Student: The target is PnuC, a nicotinamide riboside transporter from Acidulodesulfobacterium. The site is largely greasy helix surface, interrupted by polar and charged side chains. How does a binder cover the one without stranding the others?

Target sequence: MHISLTAIEFWSIADWCAFALTLAGVWQLSSHKKSGFVINAFASVIWVAIGIHSGLTGLTALNIVLMFIYLRGYIKK

Starting minibinder: DELVKIAVKFGKQSVKDLKPAADKGKPNVEPQVLGLIAQLIGLKIIVEDEGMDDPEEQEEIEEAIDDLIAAAIEILEETLN

Structure prediction before any mutation:
Amino acid sequence: MHISLTAIEFWSIADWCAFALTLAGVWQLSSHKKSGFVINAFASVIWVAIGIHSGLTGLTALNIVLMFIYLRGYIKK
Amino acid sequence: DELVKIAVKFGKQSVKDLKPAADKGKPNVEPQVLGLIAQLIGLKIIVEDEGMDDPEEQEEIEEAIDDLIAAAIEILEETLN
């Protein structure tokens, strides 16, 4: 029982952490900072894990594509 | 370029997936919708900074992103009610 409750709370914490990282990354992108690409790429990895767990195919696919877009943006700088 | 078009397509799919989850009152939908909104804002910033080859297509993509953000906000409001 404790393991199941811990797993549910873990994914809830992961959701909010991923959101906070994405928000911070977007803030840095709007400030034209290179680190925004890195932060968003990291957050996108977490979102892929969340999407797979929750069965959200759209979110998973979106963040896979976003990782490439963020990496491309970082490399171009 | 074409990655941006693909991302918009998958953003639309993500909105379609999250709408039923919000209607069912599933847990953890709120941060997922908020995350989607932030992701779409980030995509729009990249489109504005990098630009697309065709300015008319760029305007259409930016408009599509704005529409998806609005749809996600509506889903968020449903979750709060």
């Amino acid at each position: 029982m404790h393991i199941s409750l811990t797993a549910i709370e873990f994914w809830s914490i992961a959701d909010w952490c991923a959101f906070a990282l994405t928000l911070a990354g977007v803030w840095q992108l709007s400030s034209h900072k290179k680190s925004g690409f890195v932060i968003n790429a990291f957050a996108s990895v977490i979102w892929v894990a969340i999407g797979i767990h929750s069965g959200l195919t759209g979110l998973t696919a979106l963040n896979i594509v976003l990782m490439f877009i963020y990496l491309r943006g970082y490399i171009k700088k | 370029d074409e990655l941006v078009k693909i991302a918009v397509k998958f953003g639309k799919q993500s909105v379609k997936d999250l709408k039923p989850a919000a209607d069912k009152g599933k847990p953890n939908v709120e941060p997922q919708v908020l995350g989607l909104i932030a992701q779409l804002i980030g995509l729009k910033i990249i489109v504005e900074d990098e630009g697309m080859d065709d300015p008319e297509e760029q305007e259409e993509i930016e408009e599509a992103i704005d529409d998806l953000i609005a749809a996600a906000i509506e889903i968020l409001e449903e979750t709060l009610n």

Tutor: We can compare each design with the parent sequence, the best one so far. All structures and binding effects here are computed predictions, not measurements. Edited positions belong to the binder, and the partners they touch belong to the target.

Student: Take A38E and L68N. Ala38 in helix 2 rests on target Thr22, while Leu68 in helix 3 has no lasting contact.

Tutor: Predicted binding is essentially unchanged, so the parent sequence stays. Glu38 reaches Phe19, Thr22 and Leu23 and hydrogen-bonds to the Leu23 backbone. The cost of placing a charge in greasy surroundings may cancel the added contact.

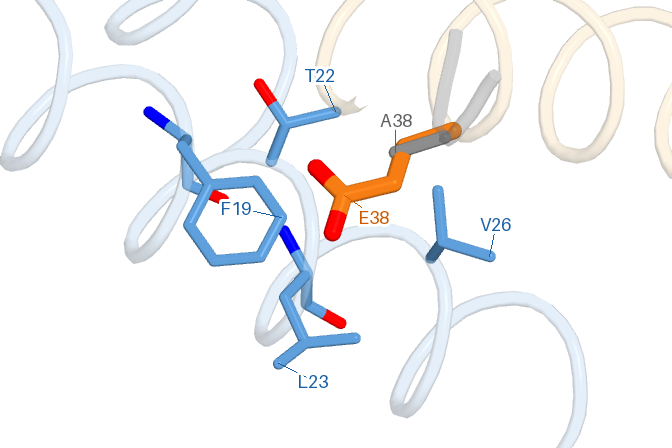
A38E beside target Phe19, Thr22 and Leu23, with the old side chain gray, the new one orange and the target's residues blue. In every panel, a dashed line is a polar contact in that particular model; some don't hold up in repeat predictions, and the text doesn't count them.

Student: What about L18N, E30N and P31F? Leu18 in helix 1 touches Leu56. In helix 2, Glu30 grazes Trp16 and Pro31 lies against Asp15 and Trp16.

Tutor: This design is predicted to bind worse. Phe31 keeps proline's partners, but Asn18 nearly loses Leu56, Asn30 holds nothing, and binder Leu34 leaves Trp16. Thinner hydrophobic packing is a plausible cause.

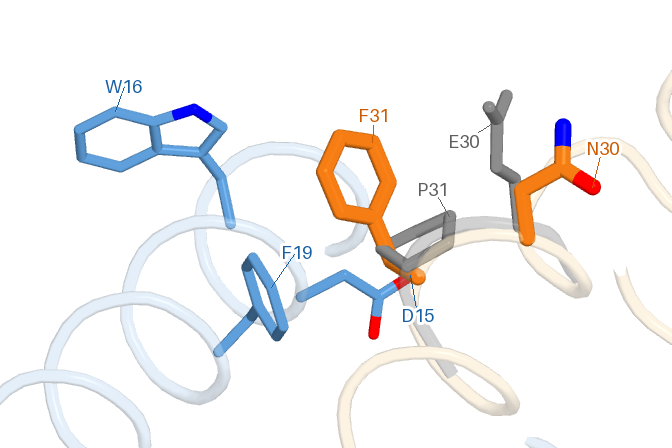
P31F and E30N near target Asp15, Trp16 and Phe19.

Student: And L3I with Q13K, both in helix 1? Leu3 touches Ile69, and Gln13 touches Gly58.

Tutor: Predicted binding is improved, and both edits carry forward. Ile3 spans Val65, Phe68 and Ile69, while Lys13 keeps Gly58 and hydrogen-bonds to Thr57. Either the broader packing or the new bond could be responsible.

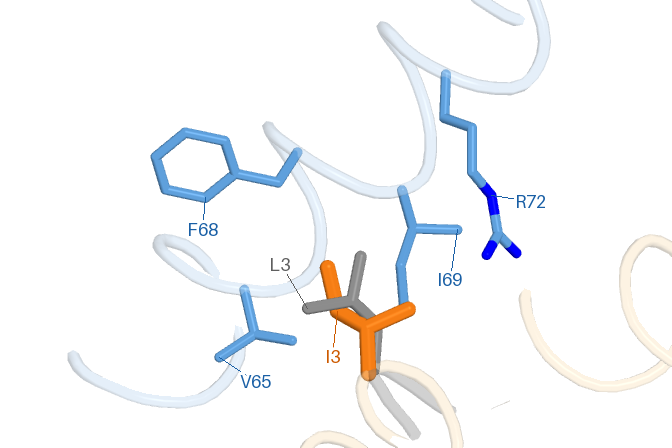
L3I with target Val65, Phe68, Ile69 and Arg72.

Student: Next come K13A, S14M and I41V. Lys13 has those contacts, its neighbor Ser14 meets Gly58, and Ile41 in helix 2 meets Val26.

Tutor: The calculation disfavors them. Met14 finds Leu59 and Val41 keeps Val26, but Ala13 loses hold of the target, and binder Leu18 and Gln32 leave Leu56 and Ile50. Those losses probably outweigh methionine's contribution.

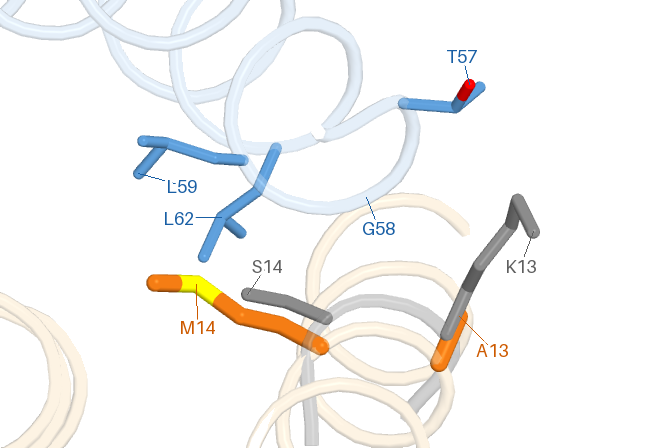
S14M and K13A near target Thr57, Gly58, Leu59 and Leu62.

Student: How do K13I, Q39R and E50K fare? Lys13 bonds to Thr57. In helix 2, Gln39 bonds to Asn63 and touches Trp47 and Leu66, while Glu50 forms a salt bridge with Arg72.

Tutor: The predicted effect is negative. Arg39 hydrogen-bonds to Asn40, Ser44 and Asn63, but Ile13 retains only Gly58, and Lys50 loses the bridge. Breaking that pair, or burying arginine's charge, may cost more than the bonds return.

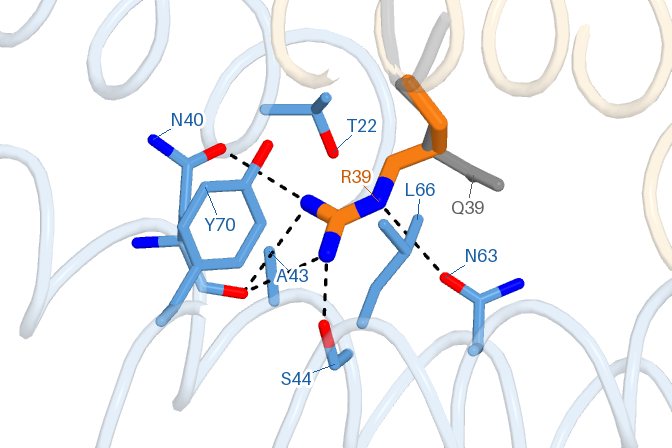
Q39R among target Thr22, Asn40, Ser44, Asn63 and Leu66.

Student: Suppose we take P31D and Q39M, changing the proline on Asp15 and Trp16 and the glutamine bonded to Asn63.

Tutor: Predicted binding stays about level, and neither is kept. Asp31 bonds to Trp16 but sits near the like charge of Asp15. Met39 gives up the hydrogen bond while nestling among Trp47, Leu59, Asn63 and Leu66. Gains and losses may balance.

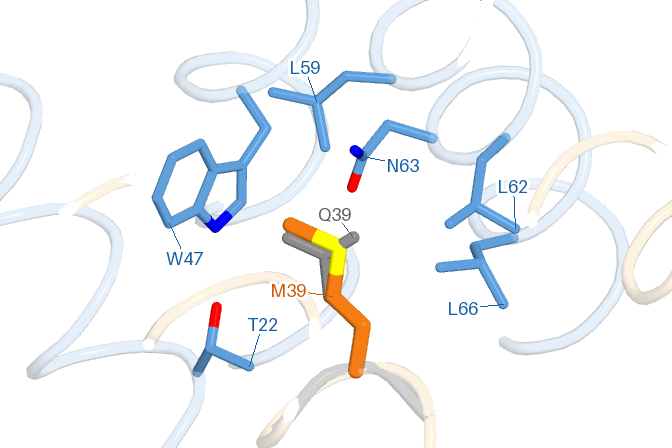
Q39M among target Trp47, Leu59, Asn63 and Leu66.

Student: What of I6V, K13Q and Q32Y? Ile6 in helix 1 covers Val65, Lys13 bonds to Thr57, and Gln32 in helix 2 touches Ile50 and bonds to Ser54.

Tutor: Together they are predicted to diminish binding. Tyr32 bonds to Asp15 and Ser54, but Val6 hardly reaches Val65, Gln13 lacks the Thr57 bond, and binder Asn28 loses its packing against Ser12 and Asp15. Tyrosine's contacts apparently cannot compensate.

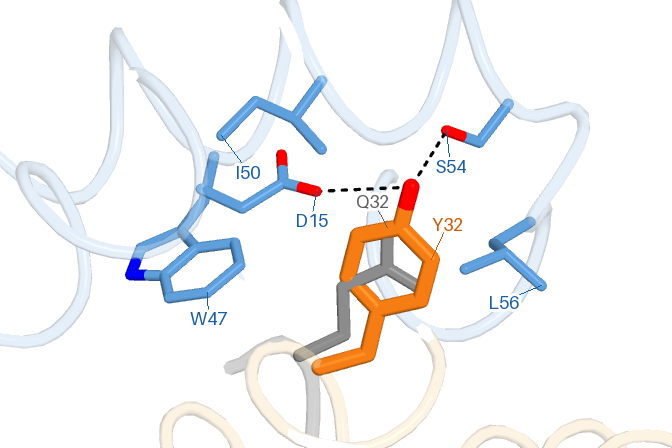
Q32Y with target Asp15, Ile50, Ser54 and Leu56.

Student: Now A38L, D49E and M52G. Ala38 touches Thr22, Asp49 in helix 2 only brushes His32, and loop residue Met52 has no regular partner.

Tutor: This design is favored by the calculation and becomes the parent sequence. Leu38 covers Phe19, Thr22 and Leu23, the longer Glu49 hydrogen-bonds to His32, and Gly52 stays free of the target. Binder Asn28 and Gln32 also gain bonds to Asp15. Nonpolar coverage and extra reach may both help, though no edit is isolated.

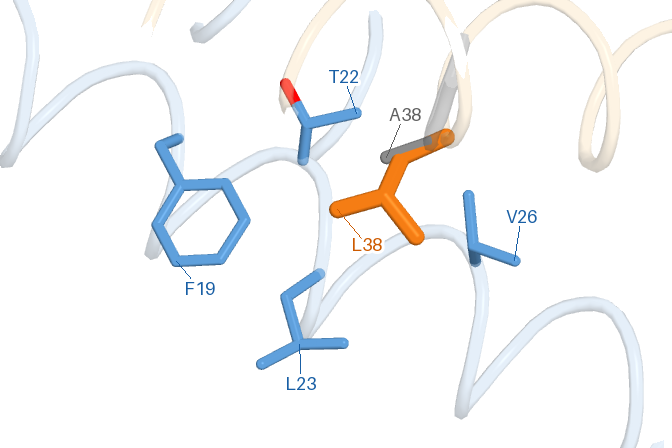
A38L beside target Phe19, Thr22, Leu23 and Val26.

Student: Consider V8I, F10I and G35N. In helix 1, Val8 has no stable contact and Phe10 covers Ala61, Leu62 and Val65. Gly35 in helix 2 skims Phe19, Thr22 and Trp47.

Tutor: Predicted binding is sharply reduced. Ile8 remains unengaged, Ile10 keeps the ring's partners, and Asn35 bonds to Thr22 and Trp47. However, binder Leu18 leaves Leu56 and Gln32 loses its Asp15 bond. Adding a side chain at the glycine, or removing the ring, may shift how the helices sit.

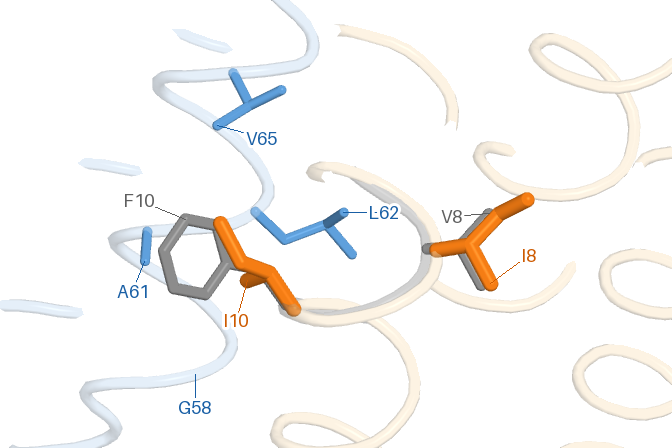
F10I and V8I, shown with target Ala61, Leu62 and Val65.

Student: What happens with L18V and E50A? Leu18 leans on Leu56, and Glu50 pairs with Arg72.

Tutor: The design is predicted to bind worse. Val18 scarcely reaches Leu56, and Ala50 cannot form the salt bridge. Both losses echo earlier disfavored designs, suggesting that at least one of these contacts matters.

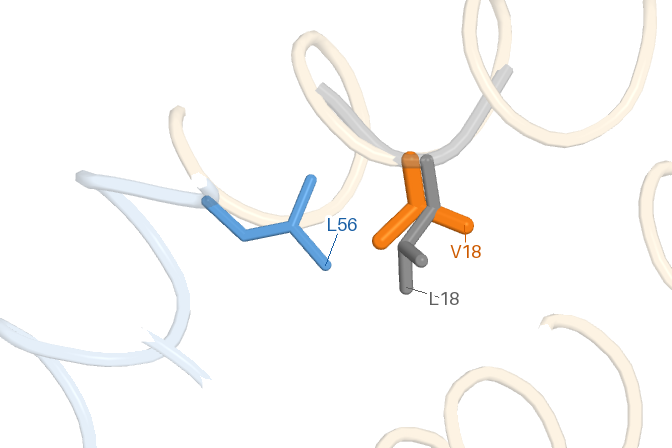
L18V beside target Leu56.

Student: And Q32H with I45S, in helix 2? Gln32 bonds to Asp15 and Ser54, while Ile45 lies on Leu29 and Ser30.

Tutor: Here the predicted effect is negative. His32 touches Ile50 and Leu56 without those bonds, Ser45 only grazes Leu29, and binder Asn28 lets go of Ser12 and Asp15. Both polar and greasy losses could contribute.

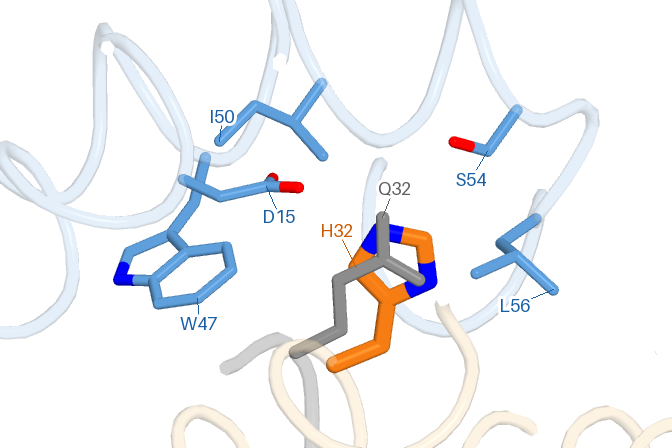
Q32H with target Asp15, Ile50, Ser54 and Leu56.

Student: How about V4W and L34R? Val4 in helix 1 brushes Ile69 and Arg72, and Leu34 in helix 2 sits against Trp16 and Phe19.

Tutor: The pair is disfavored by the calculation. Trp4 settles on Ile69 and Arg34 still touches both rings, so the contacts alone don't explain it. Perhaps that aromatic patch suits leucine better than a charged group.

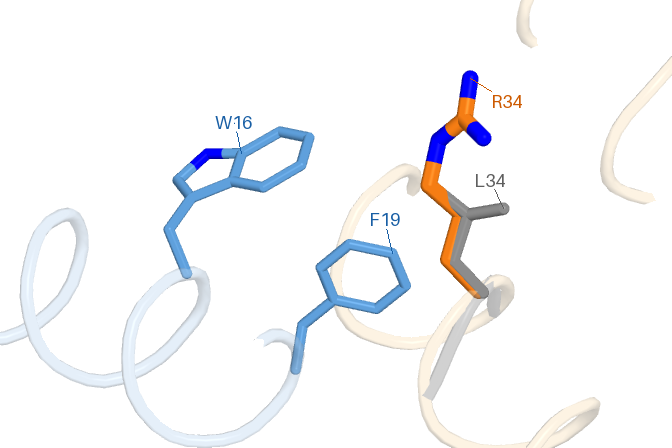
L34R against target Trp16 and Phe19.

Student: Then there are N28D and L38V in helix 2. Asn28 bonds to Ser12 and Asp15, and Leu38 covers Phe19, Thr22 and Leu23.

Tutor: Predicted binding is about the same, so the parent sequence stands. Asp28 keeps the Ser12 bond but brings its charge near Asp15. Val38 covers leucine's patch plus Val26, so a smaller hydrophobic residue seems workable there.

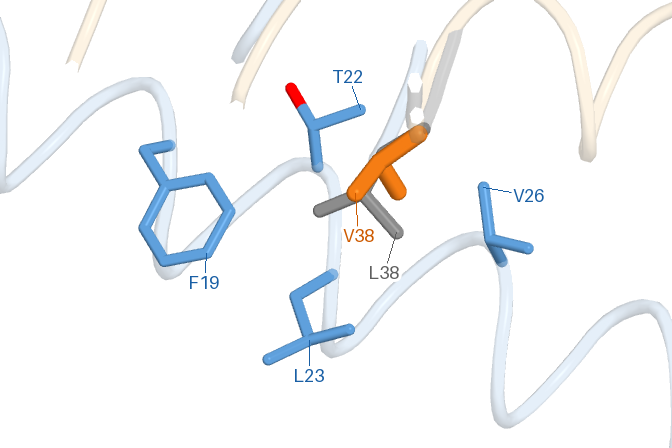
L38V beside target Phe19, Thr22, Leu23 and Val26.

Student: What do G42S and E49K do? Gly42 in helix 2 lightly touches Val26 and Leu29, and Glu49 bonds to His32.

Tutor: The predicted effect is roughly neutral, and neither carries forward. Ser42 bonds to Asn40 and touches Tyr70, while Lys49 still bonds to His32. Histidine can donate or accept a hydrogen bond, which may explain why either charge is tolerated.

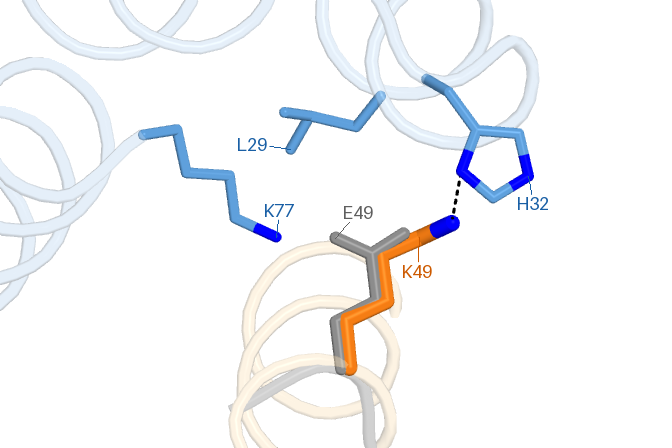
E49K near target Leu29, His32 and Lys77.

Student: Take E2I in helix 1, K26D in a loop and T79I in helix 3. None of the old residues holds on to the target.

Tutor: They are predicted to boost binding, and all join the parent sequence. The new residues make no lasting contact either. Elsewhere, binder Glu30 gains Trp16 and Leu43 gains Ile69, while Asn28 loses Ser12 and Asp15. The contacts give no clear explanation, and the effect may be indirect.

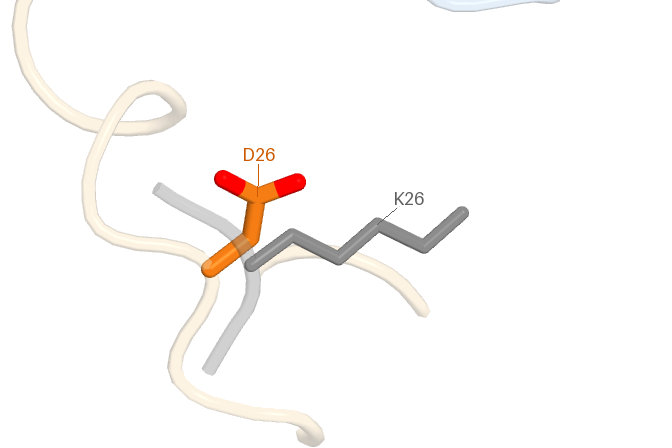
K26D, with no target residue close enough to draw.

Student: What about F10M, K13L and E49R? Phe10 covers Ala61, Leu62 and Val65, Lys13 now touches only Gly58, and Glu49 bonds to His32.

Tutor: Predicted binding is reduced. Leu13 touches Thr57 and Gly58, and Arg49 bonds to His32 and the backbone of Leu29 and Ser30. But Met10 misses Val65, and binder Leu43 and Ile45 lose Ile69 and Leu29. The added bonds seem not to replace that packing.

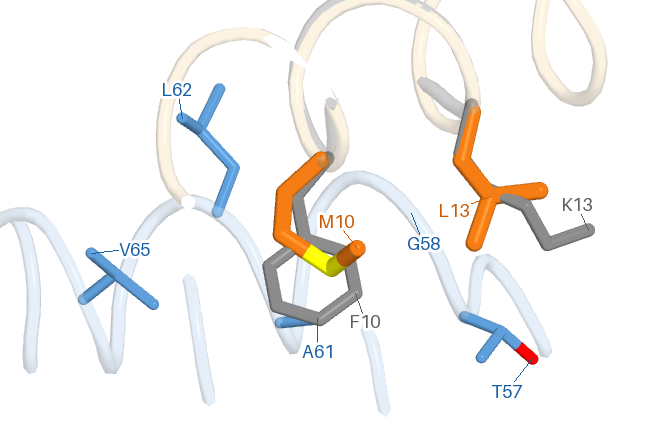
F10M and K13L with target Thr57, Gly58, Ala61, Leu62 and Val65.

Student: And P31M, Q39F and L43F, along helix 2? Pro31 meets Asp15 and Trp16, Gln39 bonds to Asn63, and Leu43 touches Leu66 and Ile69.

Tutor: This design is predicted to bind far worse. Met31 adds Phe19, Phe43 keeps leucine's partners, and Phe39 presses into a region including Ser44, Trp47 and Tyr70 without the Asn63 bond. Binder Glu30 and Leu34 lose Trp16, and Gln32 loses its Asp15 bond. The combined bulk may lever the start of helix 2 out of place.

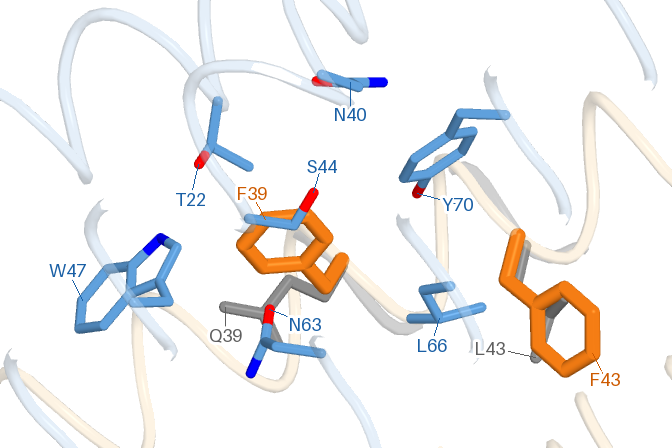
Q39F and L43F among target Ser44, Trp47, Asn63, Leu66 and Tyr70.

Student: How do E49I and E50D fare? Those glutamates pair with His32 and Arg72, respectively.

Tutor: The calculation disfavors the change. Asp50 preserves the salt bridge, but Ile49 loses His32. The missing hydrogen bond is a likely cause, although the shorter acid may contribute.

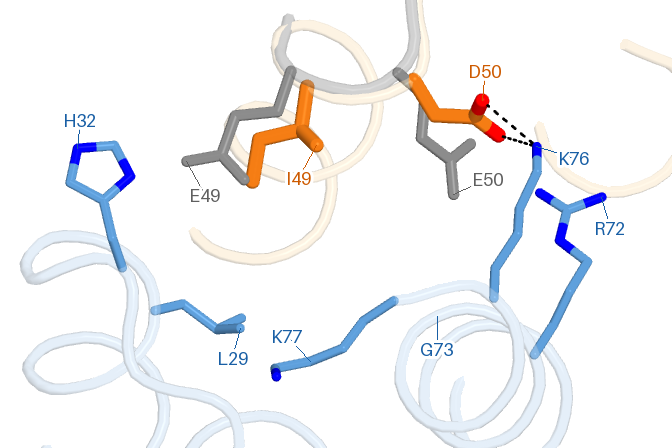
E50D and E49I with target His32, Arg72, Lys76 and Lys77.

Student: Consider I46V and E49Y. Ile46 in helix 2 nests among Leu29, Phe37, Ile69 and Tyr70, and Glu49 bonds to His32.

Tutor: These edits are predicted to diminish binding. Tyr49 bonds to His32 and the Leu29 backbone, but Val46 loses Leu29 and Phe37. One carbon fewer may leave that hydrophobic pocket underfilled.

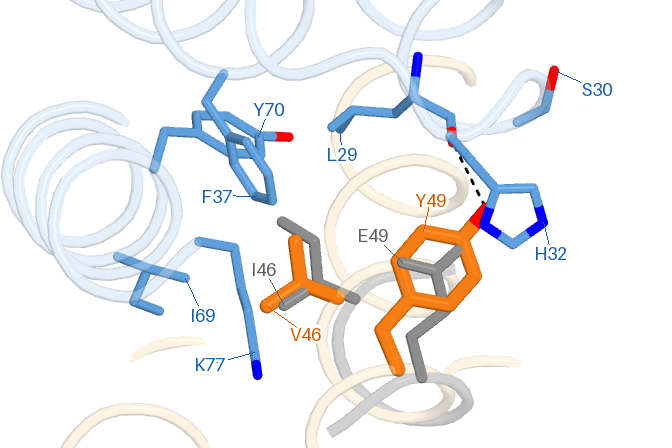
I46V and E49Y with target Leu29, His32, Phe37, Ile69 and Tyr70.

Student: Which design is best overall?

Tutor: The one carrying E2I, L3I, Q13K, K26D, A38L, D49E, M52G and T79I. It is predicted to bind far better than the start, and its interface is modelled with confidence.

Final sequence: DIIVKIAVKFGKKSVKDLKPAADKGDPNVEPQVLGLILQLIGLKIIVEEEGGDDPEEQEEIEEAIDDLIAAAIEILEEILN

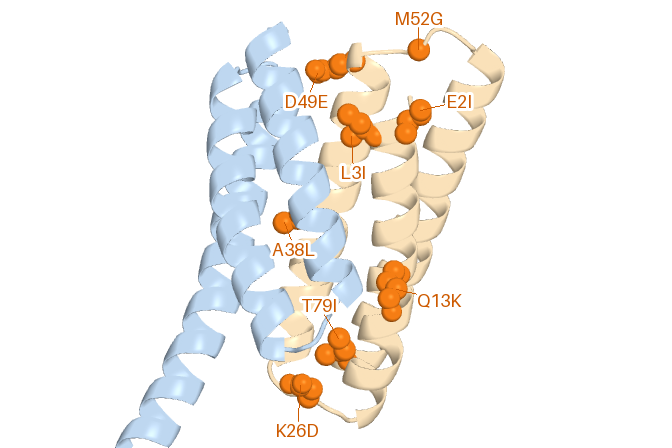
The final complex, with the target pale blue, the binder pale orange and side chains that differ from the start as orange spheres.

Student: So what does this target want from a binder?

Tutor: The edits come in groups, so preferences at single positions are inferences. The predictions favor hydrophobic coverage by two helices. In helix 1, binder Ile3, Ile6 and Phe10 follow the target helix from Ile69 to Ala61, and Leu18 reaches Leu56. In helix 2, Leu34 and a nonpolar residue at 38 cover the target from Trp16 to Leu23, while Leu43, Ile45 and Ile46 fill the area around target Leu29, Phe37, Leu66 and Ile69.

They also favor polar side chains that reach a partner: binder Gln32 to target Asp15, Glu49 to His32 and Glu50 to Arg72. Binder Gln39 suits Asn63, though methionine appears tolerated there, as does lysine at 49.

The calculation generally disfavors designs that shorten the hydrophobic side chains at binder positions 6, 18, 45 or 46, replace the Phe10 ring, put arginine at 34 or remove the acid at 50. The largest predicted losses come in designs that add bulk along helix 2, at 35 or at 31, 39 and 43 together, even though those side chains find new contacts.